The binder covers a surface of a bacterial HicB family protein where a strand lies beside a helix. The strand offers backbone hydrogen bonds, while the helix presents a mix of acidic and hydrophobic side chains.

Target sequence: MKNMMEYEGYFGSVNYNDEDEVFYGKVEYIRSLISYEGHDVPSLKANFQEAVDDYLVICKDQGIEPEKPFKGSFNIRTGSDLHRQAAIAAQQRGMNLNKFIAEAIKEYLK

Starting nanobody (VHH) sequence: EVQLLESGGGEVQPGGSLRLSCAASGFLLSINRNSWYRQAPGKQREWVSTIGLLGGLKYAESVKGRFTISRDNAKNTLYLQMSSLRAEDTAVYYCATRVTTVAPGLITIQTYWGQGTLVTVKP

In silico complex, binder last:
């Protein structure tokens, strides 16, 4: 997460507007729009953390499960041949397809 | 529509007092985070005071004991009572609210700003 702040498992973007001399950003990788501003680095960071804390307070108050970035679940379409090959390879390694694909992603990301 | 309108600025002698008001429309102040900021000529905008989501009050060190933030929920209006004013308090004062909108499957948190009201403390 290059050029992002991290707090409580959330990622915040950092941008600068020269005309207004203000830093600004939003929490990334969730559907909700959580934005913040700051006039220097400490205030930007503090406001990012406050916005996340406010989001969590609001979720608790409203009985809403907070969104989390990268929940670790997603859909893919591989086509039938690759799907078959992955399923066979997973079986040969004694793992389920989900674990096999997760290991394959880890290997590719090396 | 969401609007914040400041008023109450003006000229005052050192040691004087002013009360700033910020009338909100299009949303409720009582369920959002409300703040005052100020910007002196040639300087960065700086934080002054906040009422948090749970009602907690916070002040910048430079104004503690001299300024009081408050809110009238029935009038949907935020206030800043300023006393013992100094030349260094001269600035345009802005109210800001971090407004939360809750919709199905989506929470939006954005900051809205007023137009500002000028406070001048004479030398």
């Amino acid at each position: 997460m290059k050029n992002m702040m991290e707090y409580e498992g959330y990622f915040g973007s950092v941008n600068y507007n020269d005309e207004d001399e203000v830093f600004y950003g939003k929490v990334e990788y969730i559907r909700s729009l959580i934005s913040y501003e700051g006039h220097d680095v400490p205030s930007l960071k503090a406001n990012f953390q406050e916005a996340v804390d406010d989001y969590l307070v609001i979720c608790k108050d409203q009985g809403i499960e907070p969104e989390k970035p990268f929940k670790g679940s997603f859909n893919i379409r591989t086509g039938s041949d690759l799907h078959r090959q992955a399923a066979i390879a997973a079986q040969q390694r004694g793992m389920n397809l989900n674990k096999f694909i997760a290991e394959a992603i880890k290997e590719y990301l090396k | 529509e969401v609007q914040l309108l400041e008023s109450g600025g003006g000229e005052v002698q050192p040691g004087g007092s002013l009360r700033l008001s910020c009338a909100a429309s299009g949303f409720l102040l009582s369920i959002n985070r409300n703040s005052w900021y100020r910007q002196a000529p040639g300087k960065q905008r700086e934080w002054v005071s906040t009422i948090g989501l749970l009602g907690g009050l916070k002040y910048a060190e430079s104004v503690k004991g001299r300024f009081t933030i408050s809110r009238d929920n029935a009038k949907n209006t935020l206030y800043l009572q300023m006393s013992s004013l100094r030349a260094e308090d001269t600035a345009v004062y802005y109210c800001a609210t971090r407004v939360t909108t809750v919709a199905p499957g989506l929470i939006t948190i954005q900051t809205y700003w007023g137009q500002g009201t000028l406070v001048t403390v004479k030398p």

Numbering is sequential along each chain, not by an antibody scheme. In the starting design, CDR3 residues I107 and I109 pair with the target strand at L33 and S35, and binder R33, L53, R98 and T100 face the helix. All structures here are computed, as is every verdict on whether binding rises, falls or holds; none is measured. Each trial makes one replacement in the incumbent, the best design so far.

## Trial 1: L106->P

L106 in CDR3 rests against target R31 and S32. With proline there, predicted affinity is far lower, and the starting design stays. The variant has no reliable pose. Proline probably distorts the backbone just before it pairs with the target strand.

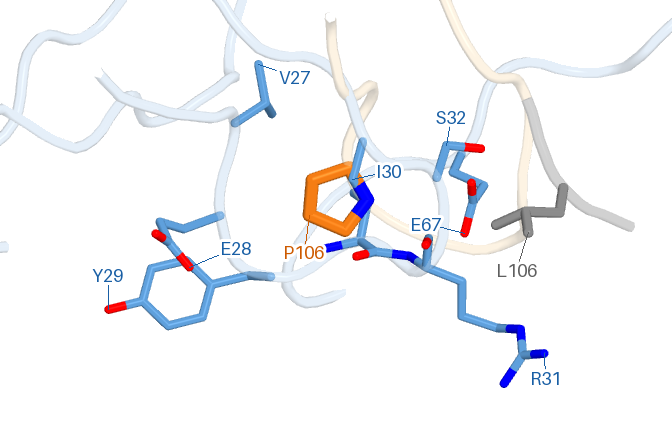
L106->P laid onto the earlier design's pose, with the old side chain gray, the new one orange and target residues, including R31 and S32, blue. The close-ups each come from a single predicted structure, whose polar contacts are dashed; the text goes by what most predictions agree on, which may be fewer bonds.

## Trial 2: R33->N

Binder R33 in CDR1 forms a salt bridge with target D54. The asparagine variant is a poorer predicted binder and is dropped. It cannot be placed with confidence, perhaps because a short, neutral side chain cannot stand in for that charge pair.

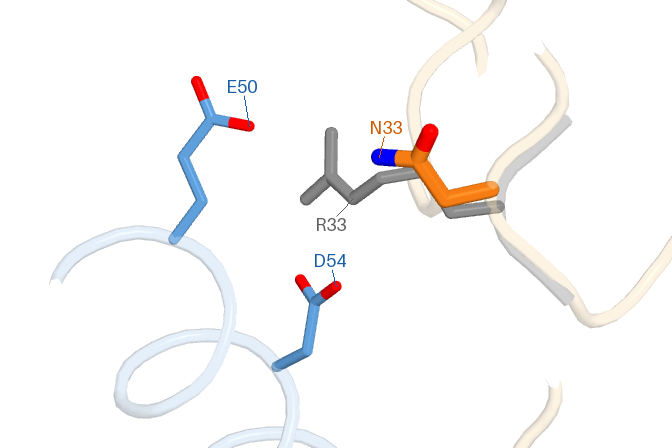
R33->N with target E50 and D54.

## Trial 3: T108->L

T108 in CDR3 touches target L33. Leucine leaves predicted affinity about the same, so the incumbent stands. It touches L33 too, and the extra hydrophobic bulk apparently adds little.

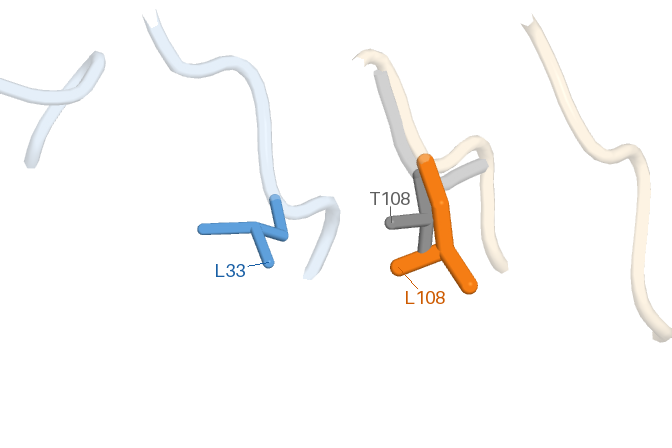
T108->L with target L33.

## Trial 4: I109->T

I109 in CDR3 makes backbone hydrogen bonds with target L33 and S35 and lies against I34 and Y55. Threonine is predicted to weaken binding and is not kept. No dependable pose emerges. Threonine could make the same backbone bonds, so the likely loss is hydrophobic packing.

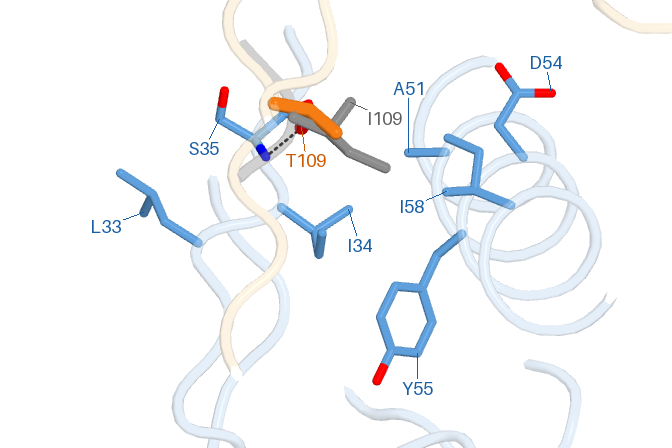
I109->T with target residues including L33, I34, S35 and Y55.

## Trial 5: L106->D

Aspartate replaces the CDR3 leucine beside target R31 and S32. Predicted affinity is lower, and leucine stays. The aspartate only grazes those residues and forms no salt bridge with R31, so it may pay for shedding water without gaining a partner.

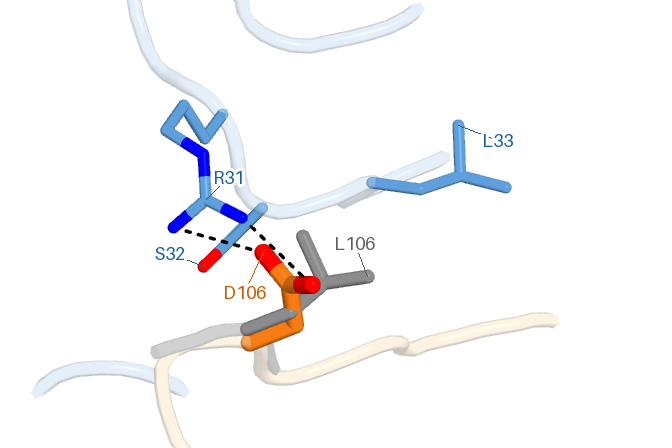
L106->D with target R31, S32 and L33.

## Trial 6: T111->V

T111 in CDR3 just brushes target S35 and E37. Valine gives a comparable predicted binder and is not adopted. It makes no steady target contact, and framework W113 loses its packing against E37, which suggests that neither contact contributes much.

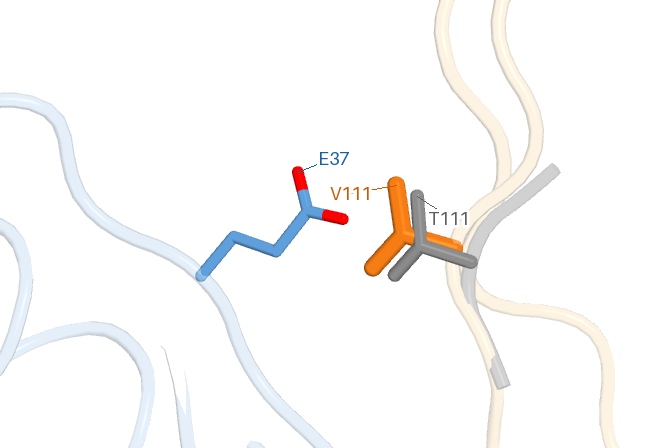
T111->V with target E37.

## Trial 7: Q110->L

Q110 in CDR3 lies against target L33. Leucine is predicted to preserve binding, and the incumbent remains. The L33 contact persists, so either side chain seems able to cover that spot.

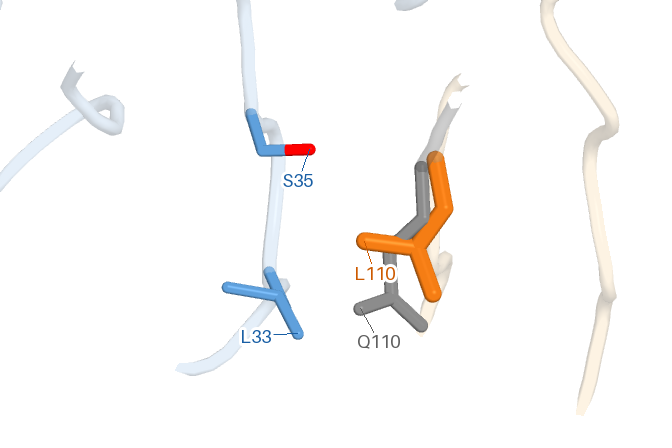
Q110->L with target L33 and S35.

## Trial 8: L106->G

Glycine removes the CDR3 side chain that meets target R31 and S32. Predicted affinity is essentially unchanged, and the incumbent holds. Only a faint contact with S32 remains, and binder Q110 loses its packing against target L33. The leucine side chain thus looks dispensable, implying that proline and aspartate bring penalties of their own.

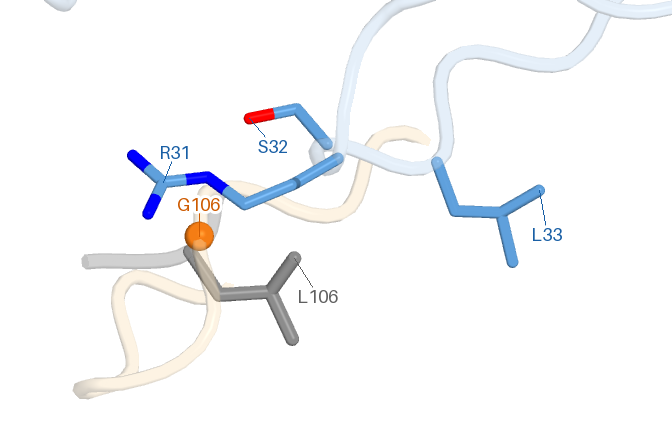
L106->G with target R31, S32 and L33.

## Trial 9: P104->G

P104 in CDR3 has no steady contact with the target. The glycine variant is a better predicted binder and becomes the incumbent. Glycine has no steady contact either, but binder I107 gains packing against target I58 and C59, while L106 gives up S32. A more flexible loop probably lets I107 settle against the helix.

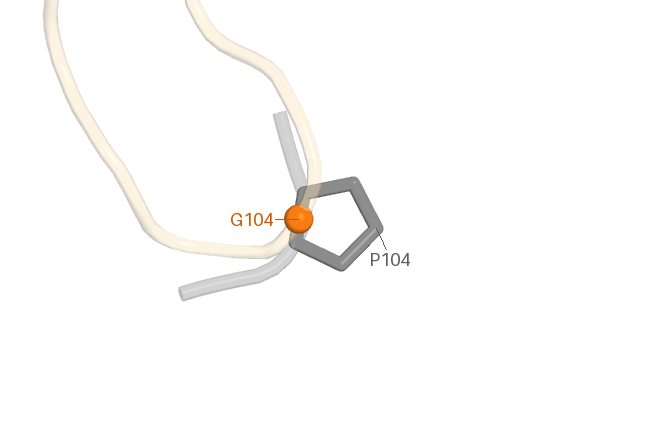
P104->G, with no target residue close enough to be drawn.

## Trial 10: I107->W

I107 in CDR3 hydrogen-bonds through its backbone to target S32 and L33, and its side chain now nestles among I34, Y55, I58, C59 and I64. Tryptophan is predicted to weaken binding greatly and is rejected. The complex has no trustworthy pose, most likely because the indole is too large for this pocket.

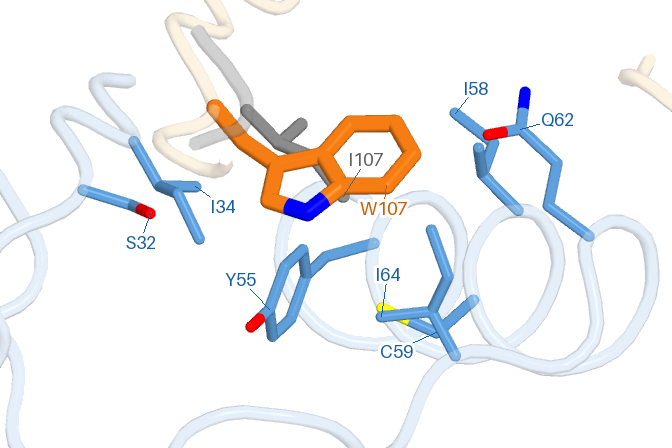
I107->W with target residues including I34, Y55, I58, C59 and I64.

## Trial 11: R98->I

R98 in CDR3 forms salt bridges with target E50 and D54. Isoleucine makes a poorer predicted binder, so the incumbent stays. It finds no steady contact, and packing is lost between binder Q44 and target H39, binder L53 and target V57, and binder W113 and target E37. A short, beta-branched side chain may fit badly here and offer nothing in exchange for the arginine.

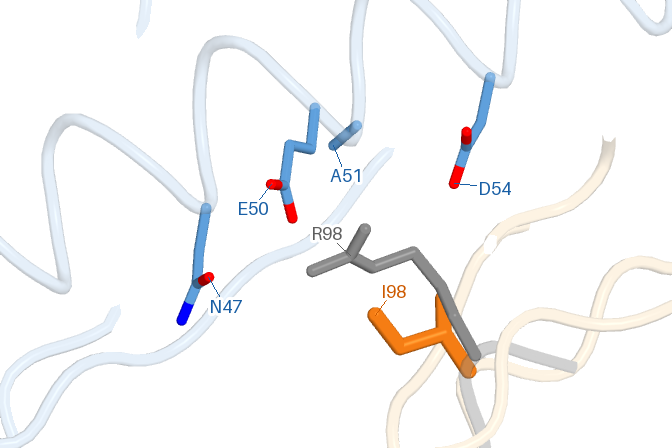
R98->I with target N47, E50, A51 and D54.

## Trial 12: I107->Y

Tyrosine replaces the CDR3 isoleucine in the pocket lined by target I34, Y55, I58, C59 and I64. Predicted affinity is much lower, and isoleucine is retained. Tyrosine keeps the backbone bonds and adds a hydrogen bond to target Q62, but loses packing against I34 and I64, while binder I109 comes away from target D54. Like tryptophan, it seems too bulky to seat properly.

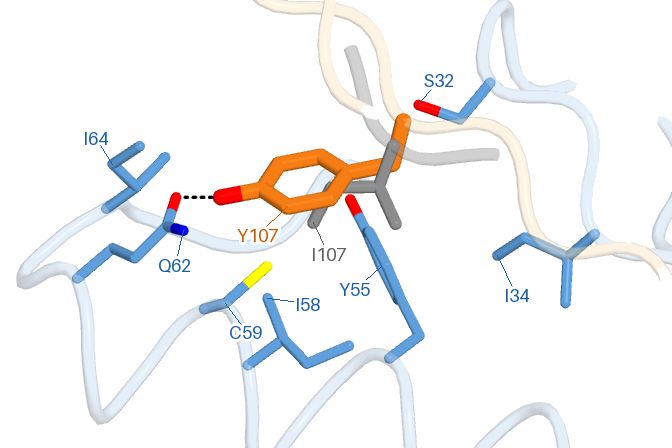
I107->Y with target residues including I34, Y55, I58, Q62 and I64.

## Trial 13: T100->F

T100 in CDR3 sits against target I58. The phenylalanine variant is a far poorer predicted binder and is discarded. Its placement is uncertain; there is probably no room for a ring so close to the helix.

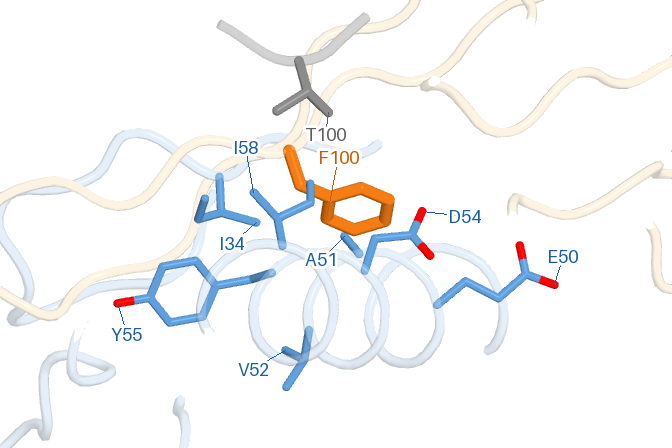
T100->F laid onto the earlier design's pose, with target residues including D54, Y55 and I58.

## Trial 14: L106->P

Proline now enters a CDR3 that carries G104, where L106 packs only against target R31. It is again predicted to weaken binding severely, and the incumbent stands. No reliable pose results, so the nearby glycine apparently cannot absorb proline's backbone constraint.

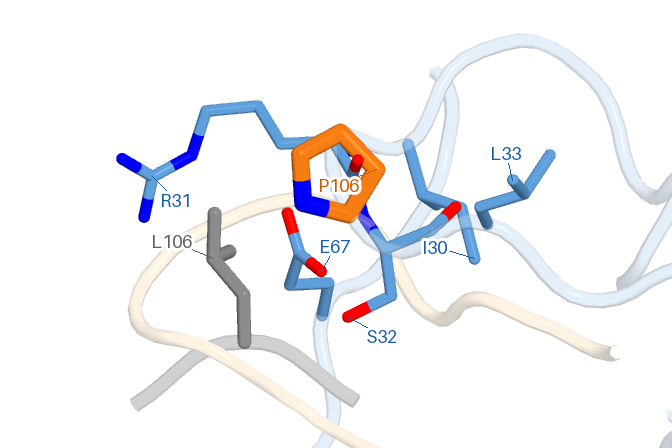
L106->P laid onto the earlier design's pose, with target residues including R31, S32 and L33.

## Trial 15: L53->I

L53 in CDR2 covers target D54, V57 and I58. With isoleucine, predicted affinity is about level, and leucine stays. The same contacts persist; binder L54 gains one with target V57, and binder Q44 loses its own with target H39. This patch seems to accept either aliphatic shape.

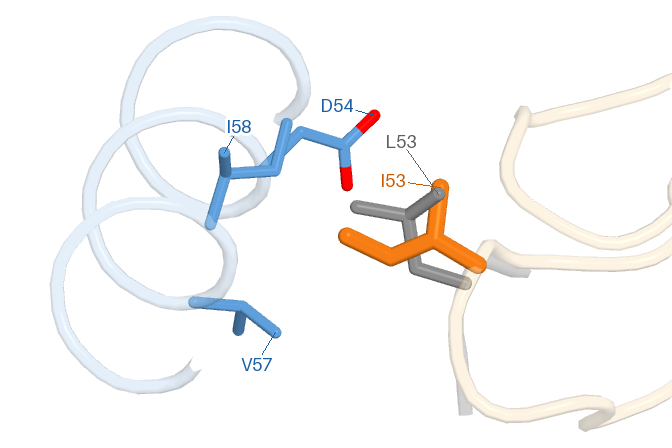
L53->I with target D54, V57 and I58.

## Trial 16: R98->M

Methionine replaces the CDR3 arginine that pairs with target E50 and D54. It is predicted to strengthen binding and joins G104 in the incumbent. It only lightly touches target N47 and A51, while binder Q44 and W113 lose their packing against target H39 and E37, respectively. These contacts do not explain the gain. Since isoleucine also removes the charge, methionine's advantage may lie in its long, flexible, unbranched chain.

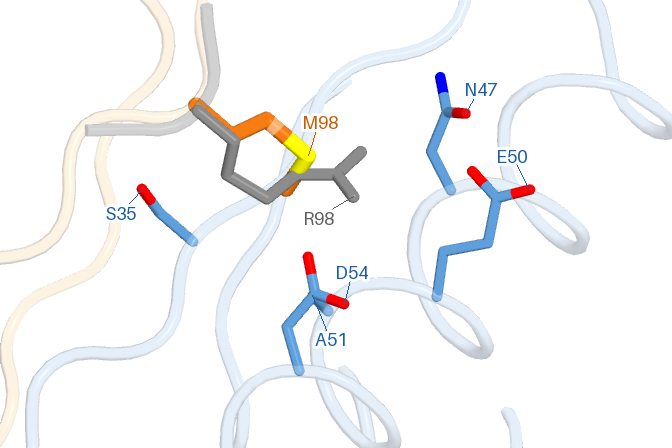
R98->M with target S35, N47, E50, A51 and D54.

## Trial 17: I31->K

Binder I31 in CDR1 makes no steady contact with the target. With lysine, predicted affinity is higher, and the replacement is carried forward. Lysine has no steady partner either, so the contacts give no explanation. Longer-range attraction to the acidic helix is one possibility.

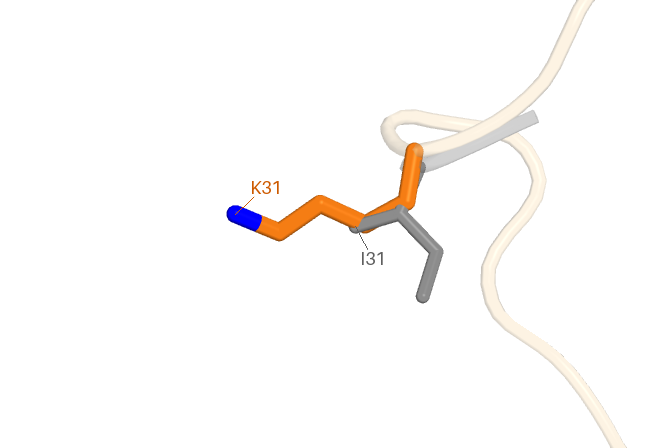
I31->K, with no target residue close enough to be drawn.

## The final design

The best design carries I31->K, R98->M and P104->G. It is a far better predicted binder than the start, and its interface is modelled with confidence. In this model, binder M98 rests on target A51, and binder R33 forms salt bridges with both target E50 and D54.

Final sequence: EVQLLESGGGEVQPGGSLRLSCAASGFLLSKNRNSWYRQAPGKQREWVSTIGLLGGLKYAESVKGRFTISRDNAKNTLYLQMSSLRAEDTAVYYCATMVTTVAGGLITIQTYWGQGTLVTVKP

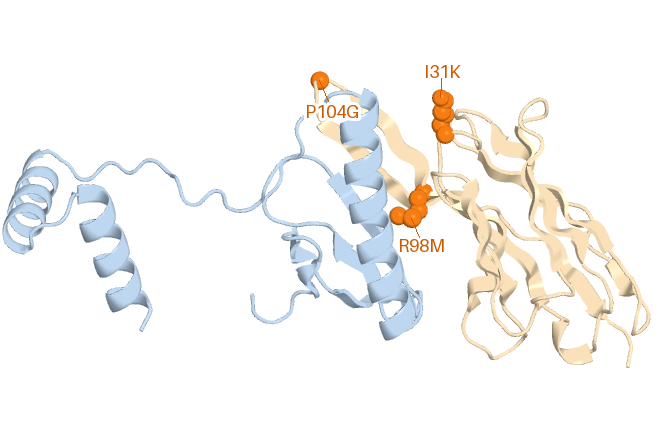
The whole final complex, with the target pale blue, the binder pale orange and the side chains that differ from the start as orange spheres.

## What this target wants

The predictions favor a CDR3 that pairs with the target strand and holds isoleucines at 107 and 109 against the hydrophobic surface around target I34 and Y55. Facing the helix, they favor arginine at binder position 33 for the acidic residues, leucine or isoleucine at 53, a small side chain at 100, and methionine over arginine or isoleucine at 98. Glycine at 104 and lysine at 31 improve predicted affinity without steady target contacts, whereas more hydrophobic side chains at 108, 110 and 111 make little difference.

The predictions argue against aromatic rings at binder positions 100 and 107, proline or aspartate at 106, threonine at 109 and asparagine at 33. The largest predicted losses come from the rings and the proline, so the main things to avoid appear to be crowding the hydrophobic surface and constraining the backbone where it approaches the target strand.